# Reading an antibody interface with initiation factor IF-1

The binder covers a patch of strands and loops where hydrophobic side chains lie beside a polar turn and acidic residues. This surface belongs to the target, bacterial translation initiation factor IF-1, and the binder is an antibody Fv.

Target sequence: MAKEDAIEVDGVVQEALPNAMFRVELQNGHEVLAHISGKMRKFYIRILPGDRVKVELSPYDLKRGRITYRMK

Starting binder: VH: QITLKESGPTLVKPTQTLTLTCTFSGFSLDTEGMLLSWIRQPPGKALEWLASIRSDGKKTNNPSLKSRLTVTKDTSKNQVVLTMTNMDPVDTATYYCARSGTDYVAFGVFAVWGQGTLVTVSS VL: DIQMTQSPSSLSTSVGDRVTITCRASQGINNFLAWYQQKPGKAPKLLIYAASNLQSGVASRFSGSGSGTDFTFTISSLQPEDVATYFCQQYLSSPFTFGQGTKLEIK

The two are predicted to dock like this:
């Protein structure tokens, strides 16, 4: 899977789910399931409902996104 | 086969409320990720997205039209209804319902359109 | 809101010519860009999504390219049935917004 095919979009966390999964509403109104990145787990970044995040989307995984950054 | 058809009045007087119905077949609004939208086009002008409703009932409206717009769905009738208050001659346009794709790659991309209905706002 | 600006607003060319239309977004939209064809009295028809992906059933003479803010739509060899107005649309962010259109005619 080529990294240059992945796209990063803004979103707002709607709900925390089991197993470090989250429901995130993207800036176009689409809601995706997302997990936190391994890097964010490594740095103990907490994600809460209402947090603004960047979500990485891949054309090769149409079901799930990956939270790569928590804004402010 | 997926089809969409708009219905409602073709002539509305200024200040009146417009109600348009999109009747569809060939899919269910309960499909995860589904988005049905209303889009209008004034004669000779650009398309303007008005409002959308997701399968879970969440609605989004174009902020330029504020609280004038209401969209509702009736899954049992395969219908989505647009209500637009306080119509004005500048709202004269062809009104379309359209369906977008269901995943993030196609969400907001309108692959299926109704034929459209021209609504004229005049005294 | 993200503004979409098309160029040119109208274009008249000959059958067999290469046609190029551009679309510029007021801010970066990655590849969340679609192109539509609209014939008089008809609803728009989706041609291209994700800037460069050809919709199923669409002729291969249609193509798209670009990312970020600058996008190009091309018809490699114009056919008589391609007379229409062409629109771009961004779908990165709500509200979804469309270009003003490019009217294509055959001279």
């Amino acid at each position: 899977m080529a990294k240059e095919d992945a796209i990063e979009v803004d979103g707002v966390v709607q709900e925390a789910l089991p197993n470090a999964m989250f429901r995130v509403e993207l800036q176009n109104g689409h809601e995706v399931l997302a997990h936190i990145s391994g890097k964010m787990r490594k740095f103990y970044i907490r994600i809460l409902p209402g947090d603004r995040v960047k979500v990485e989307l891949s054309p090769y995984d149409l079901k799930r996104g990956r939270i790569t950054y928590r804004m402010k | 086969q997926i089809t969409l058809k708009e219905s409602g009045p073709t002539l509305v007087k200024p200040t009146q409320t417009l109600t348009l119905t999109c009747t569809f077949s060939g899919f269910s609004l309960d499909t995860e990720g589904m988005l049905l939208s209303w889009i209008r086009q004034p004669p000779g002008k650009a398309l303007e997205w008005l409002a959308s409703i997701r399968s879970d009932g969440k609605k989004t409206n174009n902020p330029s039209l504020k609280s004038r717009l209401t969209v509702t769905k009736d899954t049992s009738k395969n219908q989505v209804v647009l209500t637009m208050t306080n119509m004005d001659p500048v709202d004269t346009a062809t009104y379309y319902c359209a369906r977008s794709g269901t995943d993030y790659v196609a969400f907001g991309v309108f692959a299926v359109w109704g034929q459209g209905t021209l609504v004229t706002v005049s005294s | 809101d993200i503004q979409m600006t098309q160029s040119p607003s109208s274009l008249s060319t000959s059958v067999g010519d290469r046609v190029t239309i551009t679309c510029r977004a007021s801010q970066g939209i990655n590849n969340f860009l679609a192109w539509y064809q609209q014939k008089p009295g008809k609803a728009p028809k989706l041609l291209i999504y994700a800037a460069s992906n050809l919709q199923s059933g669409v002729a291969s003479r249609f193509s798209g390219s670009g990312s970020g803010t600058d996008f190009t739509f091309t018809i490699s060899s114009l056919q008589p049935e391609d007379v229409a107005t062409y629109f771009c649309q961004q779908y990165l962010s709500s509200p979804f917004t469309f270009g003003q259109g490019t009217k294509l005619e055959i001279k």

H: and L: mark the binder's heavy and light chains, and unprefixed residues belong to the target. Numbering runs sequentially along each chain and follows no antibody scheme. All structures and binding changes here are computed, with no measurement to confirm them. Each round edits the running best, initially the starting binder.

## Round 1: H:F107→T

Problem: H:F107 rests against N28, G29 and H30. Could H:F107→T boost binding?

Solution: No, it is predicted to weaken binding, and the start stays. The variant cannot be placed reliably, but threonine is probably too small to cover this turn.

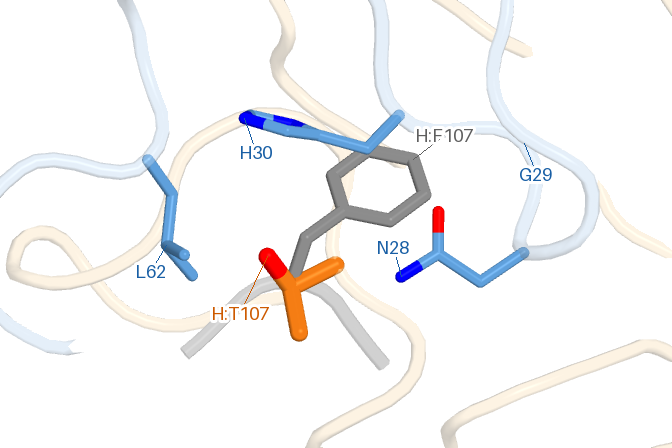
H:F107→T near N28, G29 and H30, with the old side chain gray, the new one orange and target residues blue. Each close-up shows one of several predicted models, with close polar atoms joined by dashes; the discussion ignores those that don't recur across predictions.

## Round 2: L:S93→V

Problem: L:S93 touches Q27. Does L:S93→V reduce binding?

Solution: Yes, predicted binding falls, and the edit is dropped. With no dependable pose, the cause is unclear.

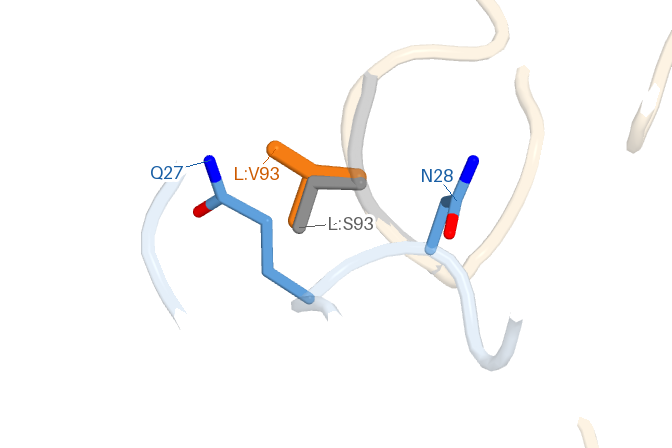
L:S93→V beside Q27 and N28.

## Round 3: H:Y104→E

Problem: H:Y104 lies against L57, S58 and L62 and hydrogen-bonds to the S58 backbone, while its own backbone bonds to H30. Is H:Y104→E bad news for binding?

Solution: Yes, the prediction is bad news, so tyrosine stays. The new contacts are uncertain, but a carboxylate probably suits the two leucines poorly.

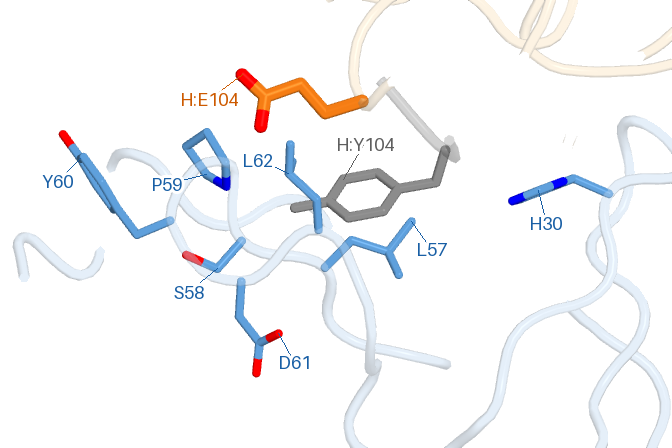
H:Y104→E laid onto the earlier pose, near L57, S58 and L62.

## Round 4: H:Y104→L and L:L92→I

Problem: H:Y104 covers the leucine patch, while L:L92 touches V9 and Q27 and shares a backbone hydrogen bond with N28. Does H:Y104→L with L:L92→I enhance affinity over the running best?

Solution: No, predicted affinity is diminished, and neither is kept. Lost aromatic surface may matter, though the pose is unresolved and either edit could be responsible.

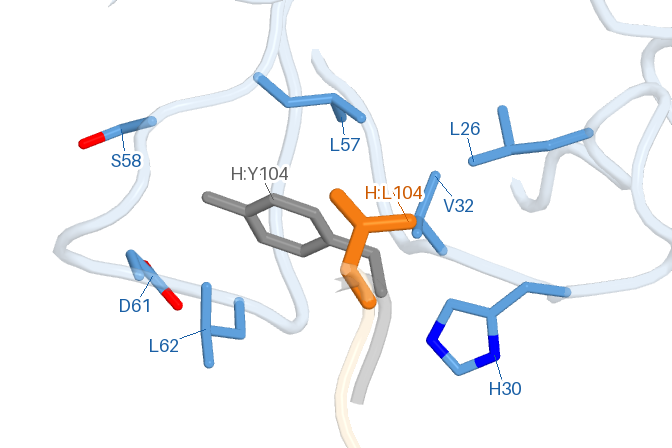
H:Y104→L near H30, L57 and L62.

## Round 5: H:Y104→R

Problem: Would H:Y104→R, replacing the ring against L57 and L62, disrupt binding?

Solution: Yes, modelled binding weakens, and the start stands. No reliable pose emerges, but this patch seems to welcome positive charge no more than negative.

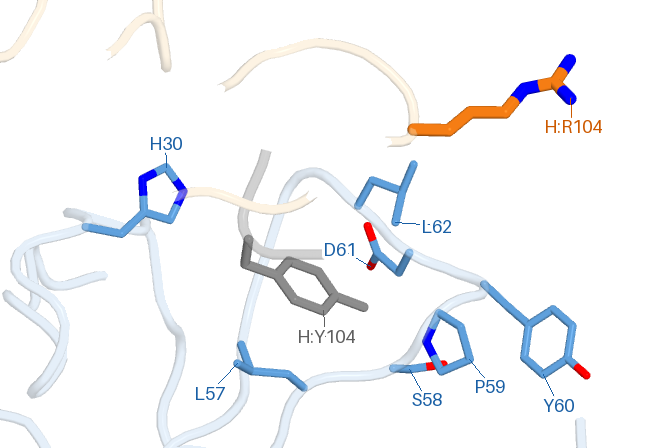
H:Y104→R laid onto the earlier pose, near L57, D61 and L62.

## Round 6: H:K58→H and H:F107→S

Problem: H:K58 forms a salt bridge with E25, and H:F107 covers the N28 turn. Could H:K58→H with H:F107→S strengthen binding?

Solution: No, the pair is expected to reduce it greatly and is discarded. The geometry is uncertain, though losing a salt bridge and a ring together could explain the drop.

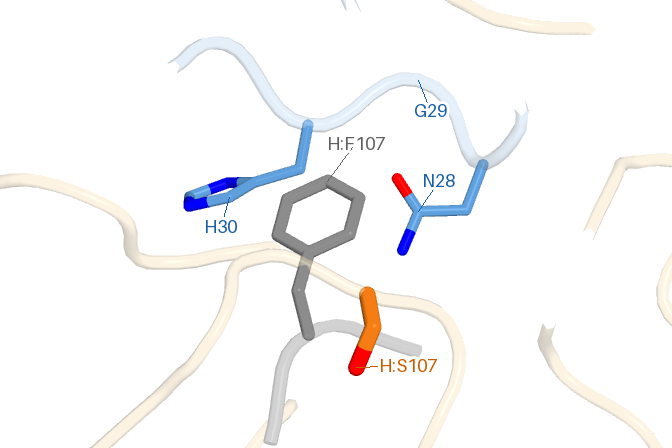
H:F107→S laid onto the earlier pose, beside N28, G29 and H30.

## Round 7: H:F107→N and L:N30→G

Problem: H:F107 sits on the turn, while L:N30 touches I7 and hydrogen-bonds to the E8 backbone. Do H:F107→N and L:N30→G reduce binding?

Solution: Yes, they are predicted to, and both are dropped. Smaller residues plausibly cover less surface, but there is no trustworthy pose to check.

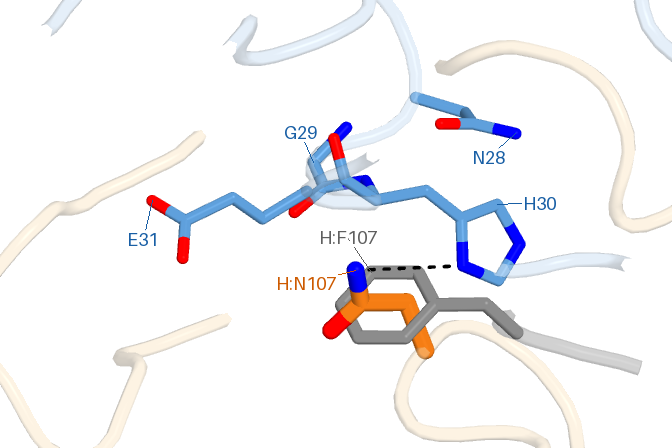
H:F107→N near N28, G29, H30 and E31.

## Round 8: H:D103→F and L:L92→T

Problem: H:D103 contacts L62, and L:L92 contacts V9, Q27 and N28. Is H:D103→F with L:L92→T bad news?

Solution: Yes, it is bad news for predicted binding, so the start remains. The pose is unsettled, and neither edit can be singled out.

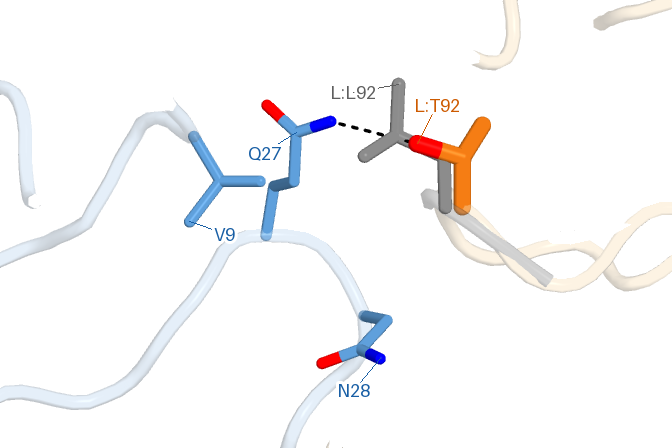
L:L92→T near V9, Q27 and N28.

## Round 9: H:Y104→W

Problem: H:Y104 lies on L57, S58 and L62. Does the H:Y104→W variant show enhanced affinity?

Solution: Yes, predicted affinity is greatly enhanced, making this the running best. Tryptophan keeps that packing, reaches I7 and hydrogen-bonds to the D61 backbone, while its own backbone bonds to H30 and L62. Elsewhere, H:F107 gains a backbone bond to N28 and L:N30 leaves I7. The larger ring probably fills the hydrophobic patch more completely.

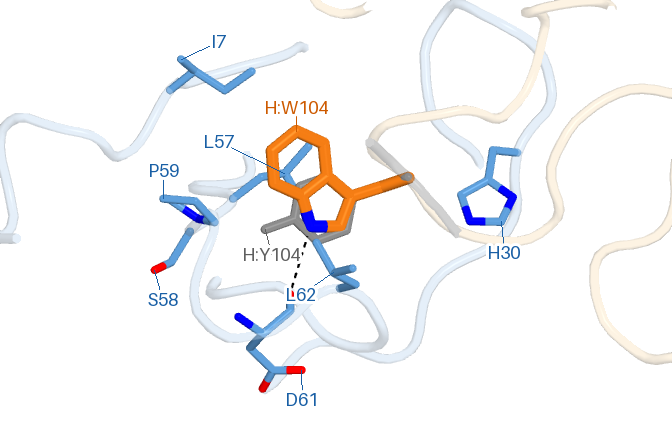
H:Y104→W among I7, L57, D61 and L62.

## Round 10: H:D103→N and L:L92→Y

Problem: H:D103 touches L62, and L:L92 meets V9, Q27 and N28. Would H:D103→N with L:L92→Y disrupt binding?

Solution: No, modelled binding looks undisturbed, but without a gain neither is kept. H:N103 still touches L62, while L:Y92 retains only Q27. H:F107 loses its bond to N28 and L:F96 its packing there, but L:N30 regains I7. These shifts may offset one another.

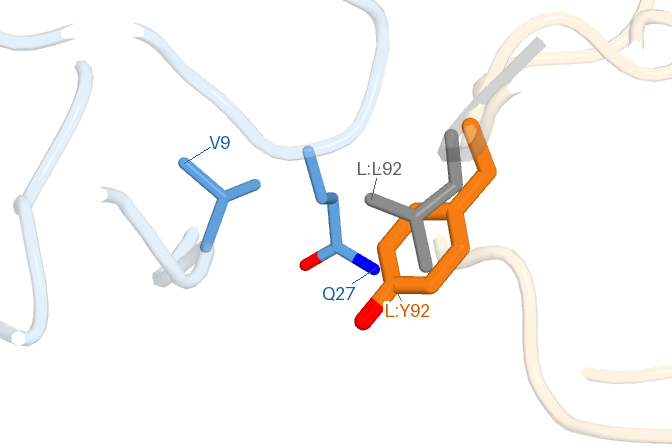
L:L92→Y beside V9 and Q27.

## Round 11: L:N30→S

Problem: L:N30 hydrogen-bonds to the E8 backbone. Could L:N30→S boost binding?

Solution: No, binding is expected to stay level, and asparagine remains. Serine only grazes I7 and E8, suggesting that the bond contributes little.

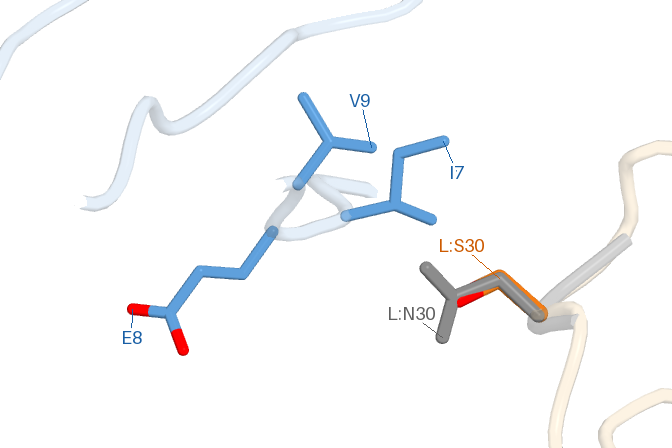
L:N30→S near I7, E8 and V9.

## Round 12: L:S94→L

Problem: L:S94 shares a backbone hydrogen bond with Q27. Does L:S94→L reduce binding?

Solution: No, it increases predicted binding and joins the running best. Leucine preserves the bond and adds packing against N28, the likely source of the gain.

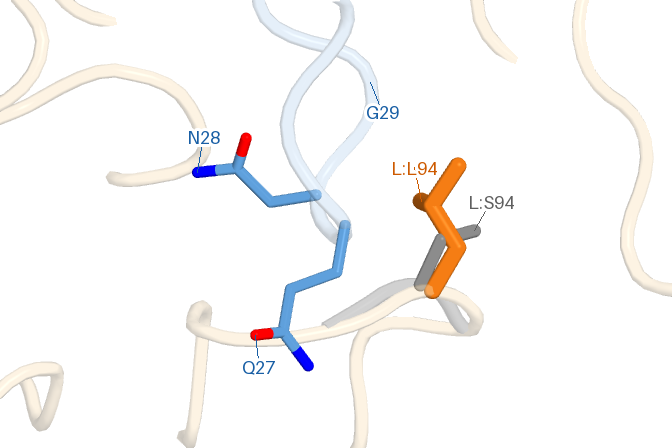
L:S94→L beside Q27, N28 and G29.

## Round 13: H:T60→F and L:S93→V

Problem: H:T60 makes no lasting target contact, and L:S93 now only brushes Q27 and N28. Is H:T60→F with L:S93→V bad news?

Solution: No, the prediction is good news, and both are carried forward. H:F60 meets G29 and L:V93 meets Q27, which L:L92 releases. The H:W104 backbone bond to H30, which has lapsed, returns. Added nonpolar contact probably helps. Since valine alone fares worse in round 2, the gain may depend on phenylalanine or on the changed background.

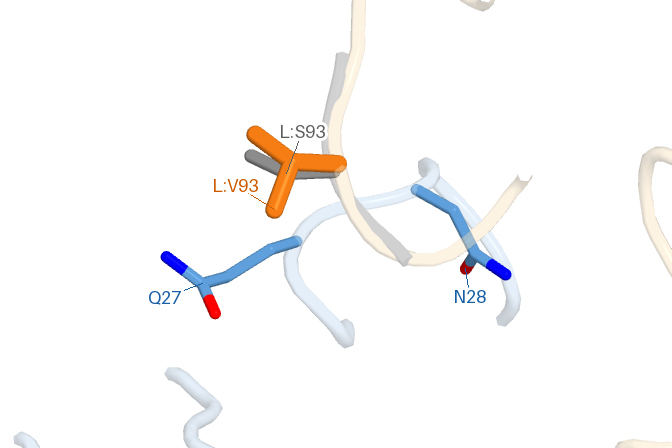
L:S93→V beside Q27 and N28.

## Round 14: H:D103→Y and H:W104→H

Problem: H:D103 touches L62, while H:W104 spans I7, L57, S58 and L62. Does H:D103→Y with H:W104→H enhance affinity over the running best?

Solution: No, computed affinity is sharply diminished, and both are rejected. H:Y103 adds K63 and L:N31 reaches I7, but H:H104 loses packing against I7 and S58 and the bond to H30. H:V105 also leaves L62. The smaller ring is a plausible cause, though it is not tested alone.

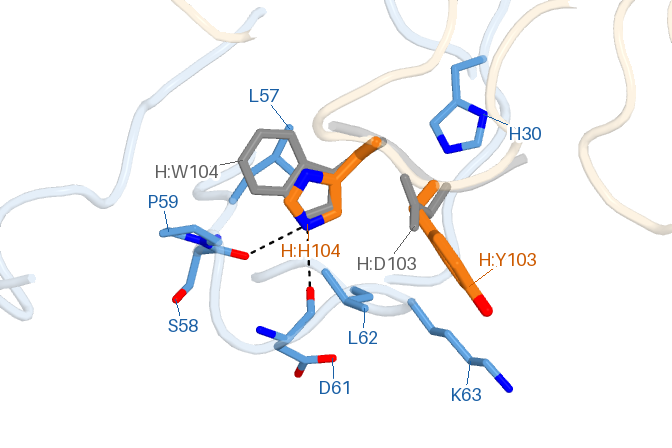
H:W104→H and H:D103→Y near L57, L62 and K63.

## Round 15: H:W104→L and L:L94→Q

Problem: H:W104 fills the hydrophobic patch, and L:L94 contacts Q27 and N28. Would H:W104→L with L:L94→Q disrupt binding?

Solution: Yes, predicted binding is severely disrupted, so the running best stands. H:L104 touches H30, L57 and L62 but makes no hydrogen bonds. L:Q94 keeps both contacts and adds a bond to the N28 backbone, while H:F107 and L:Y91 lose their bonds to N28. Losing tryptophan may dominate, but the edits are not separated.

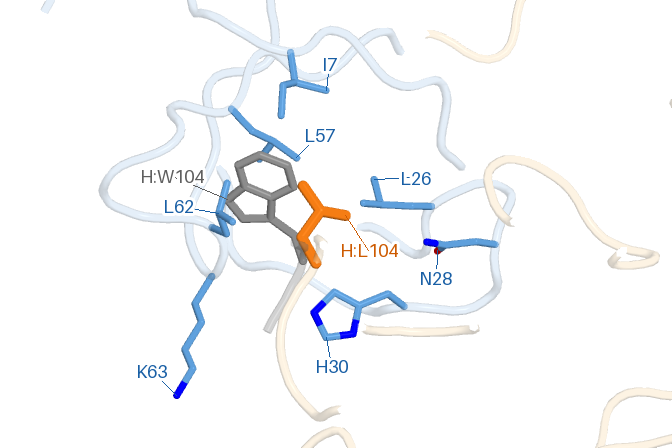
H:W104→L near I7, H30, L57 and L62.

## Round 16: H:W104→Y

Problem: H:W104 covers the patch out to I7 and bonds to the S58 and D61 backbones. Could H:W104→Y boost binding?

Solution: No, it is predicted to weaken binding greatly, and tryptophan stays. Tyrosine retains L57, S58 and L62 but loses I7 and the bonds to D61 and H30. A new contact between H:F60 and E25 apparently cannot compensate.

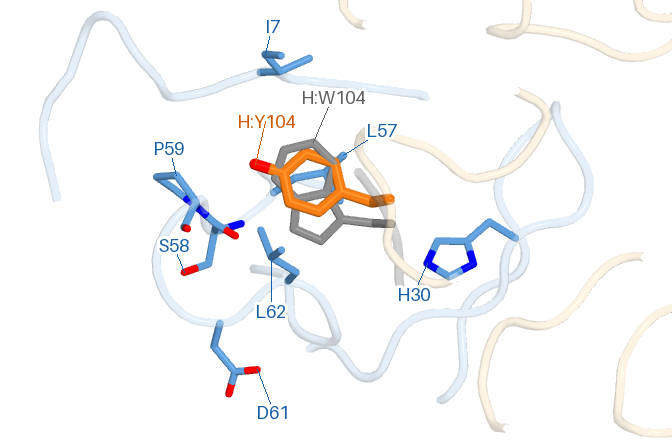
H:W104→Y among I7, L57, S58, D61 and L62.

## The overall best

The best design comes from round 13 and carries H:T60→F, H:Y104→W, L:S93→V and L:S94→L. It is predicted to bind far better than the start.

Final binder: VH: QITLKESGPTLVKPTQTLTLTCTFSGFSLDTEGMLLSWIRQPPGKALEWLASIRSDGKKFNNPSLKSRLTVTKDTSKNQVVLTMTNMDPVDTATYYCARSGTDWVAFGVFAVWGQGTLVTVSS VL: DIQMTQSPSSLSTSVGDRVTITCRASQGINNFLAWYQQKPGKAPKLLIYAASNLQSGVASRFSGSGSGTDFTFTISSLQPEDVATYFCQQYLVLPFTFGQGTKLEIK

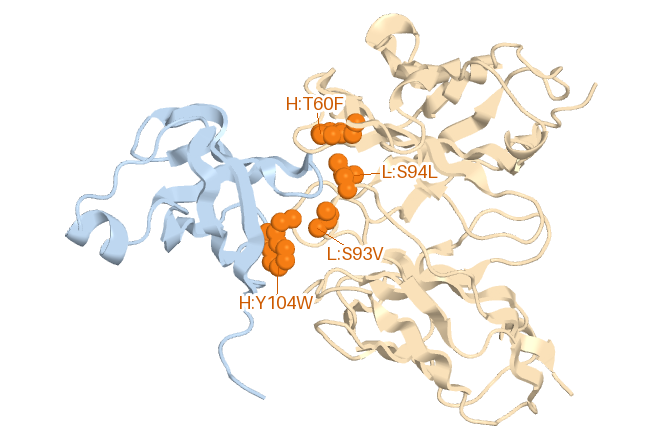
The final complex, with the target pale blue, the binder pale orange and side chains that differ from the start as orange spheres.

## What this target wants

Above all, the predictions favor tryptophan at H:104, where a broad ring spans I7, L57 and L62 and offers a hydrogen bond to nearby backbone. Tyrosine does less well, and glutamate and arginine fall below tyrosine. Leucine and histidine, tried only in pairs, also accompany losses.

Around Q27 to H30, the predictions favor nonpolar cover that leaves the backbone hydrogen bonds intact: phenylalanine at H:107, leucine at L:94, and H:F60 together with L:V93. Positive H:R54 pairs with E25 and E31, and H:K58 with E25, although neither is tested alone. L:30 tolerates serine, while results at H:103 and L:92 are mixed and come only from pairs.

The changes to avoid, on these predictions, are charged or smaller side chains at H:104 and small polar ones at H:107.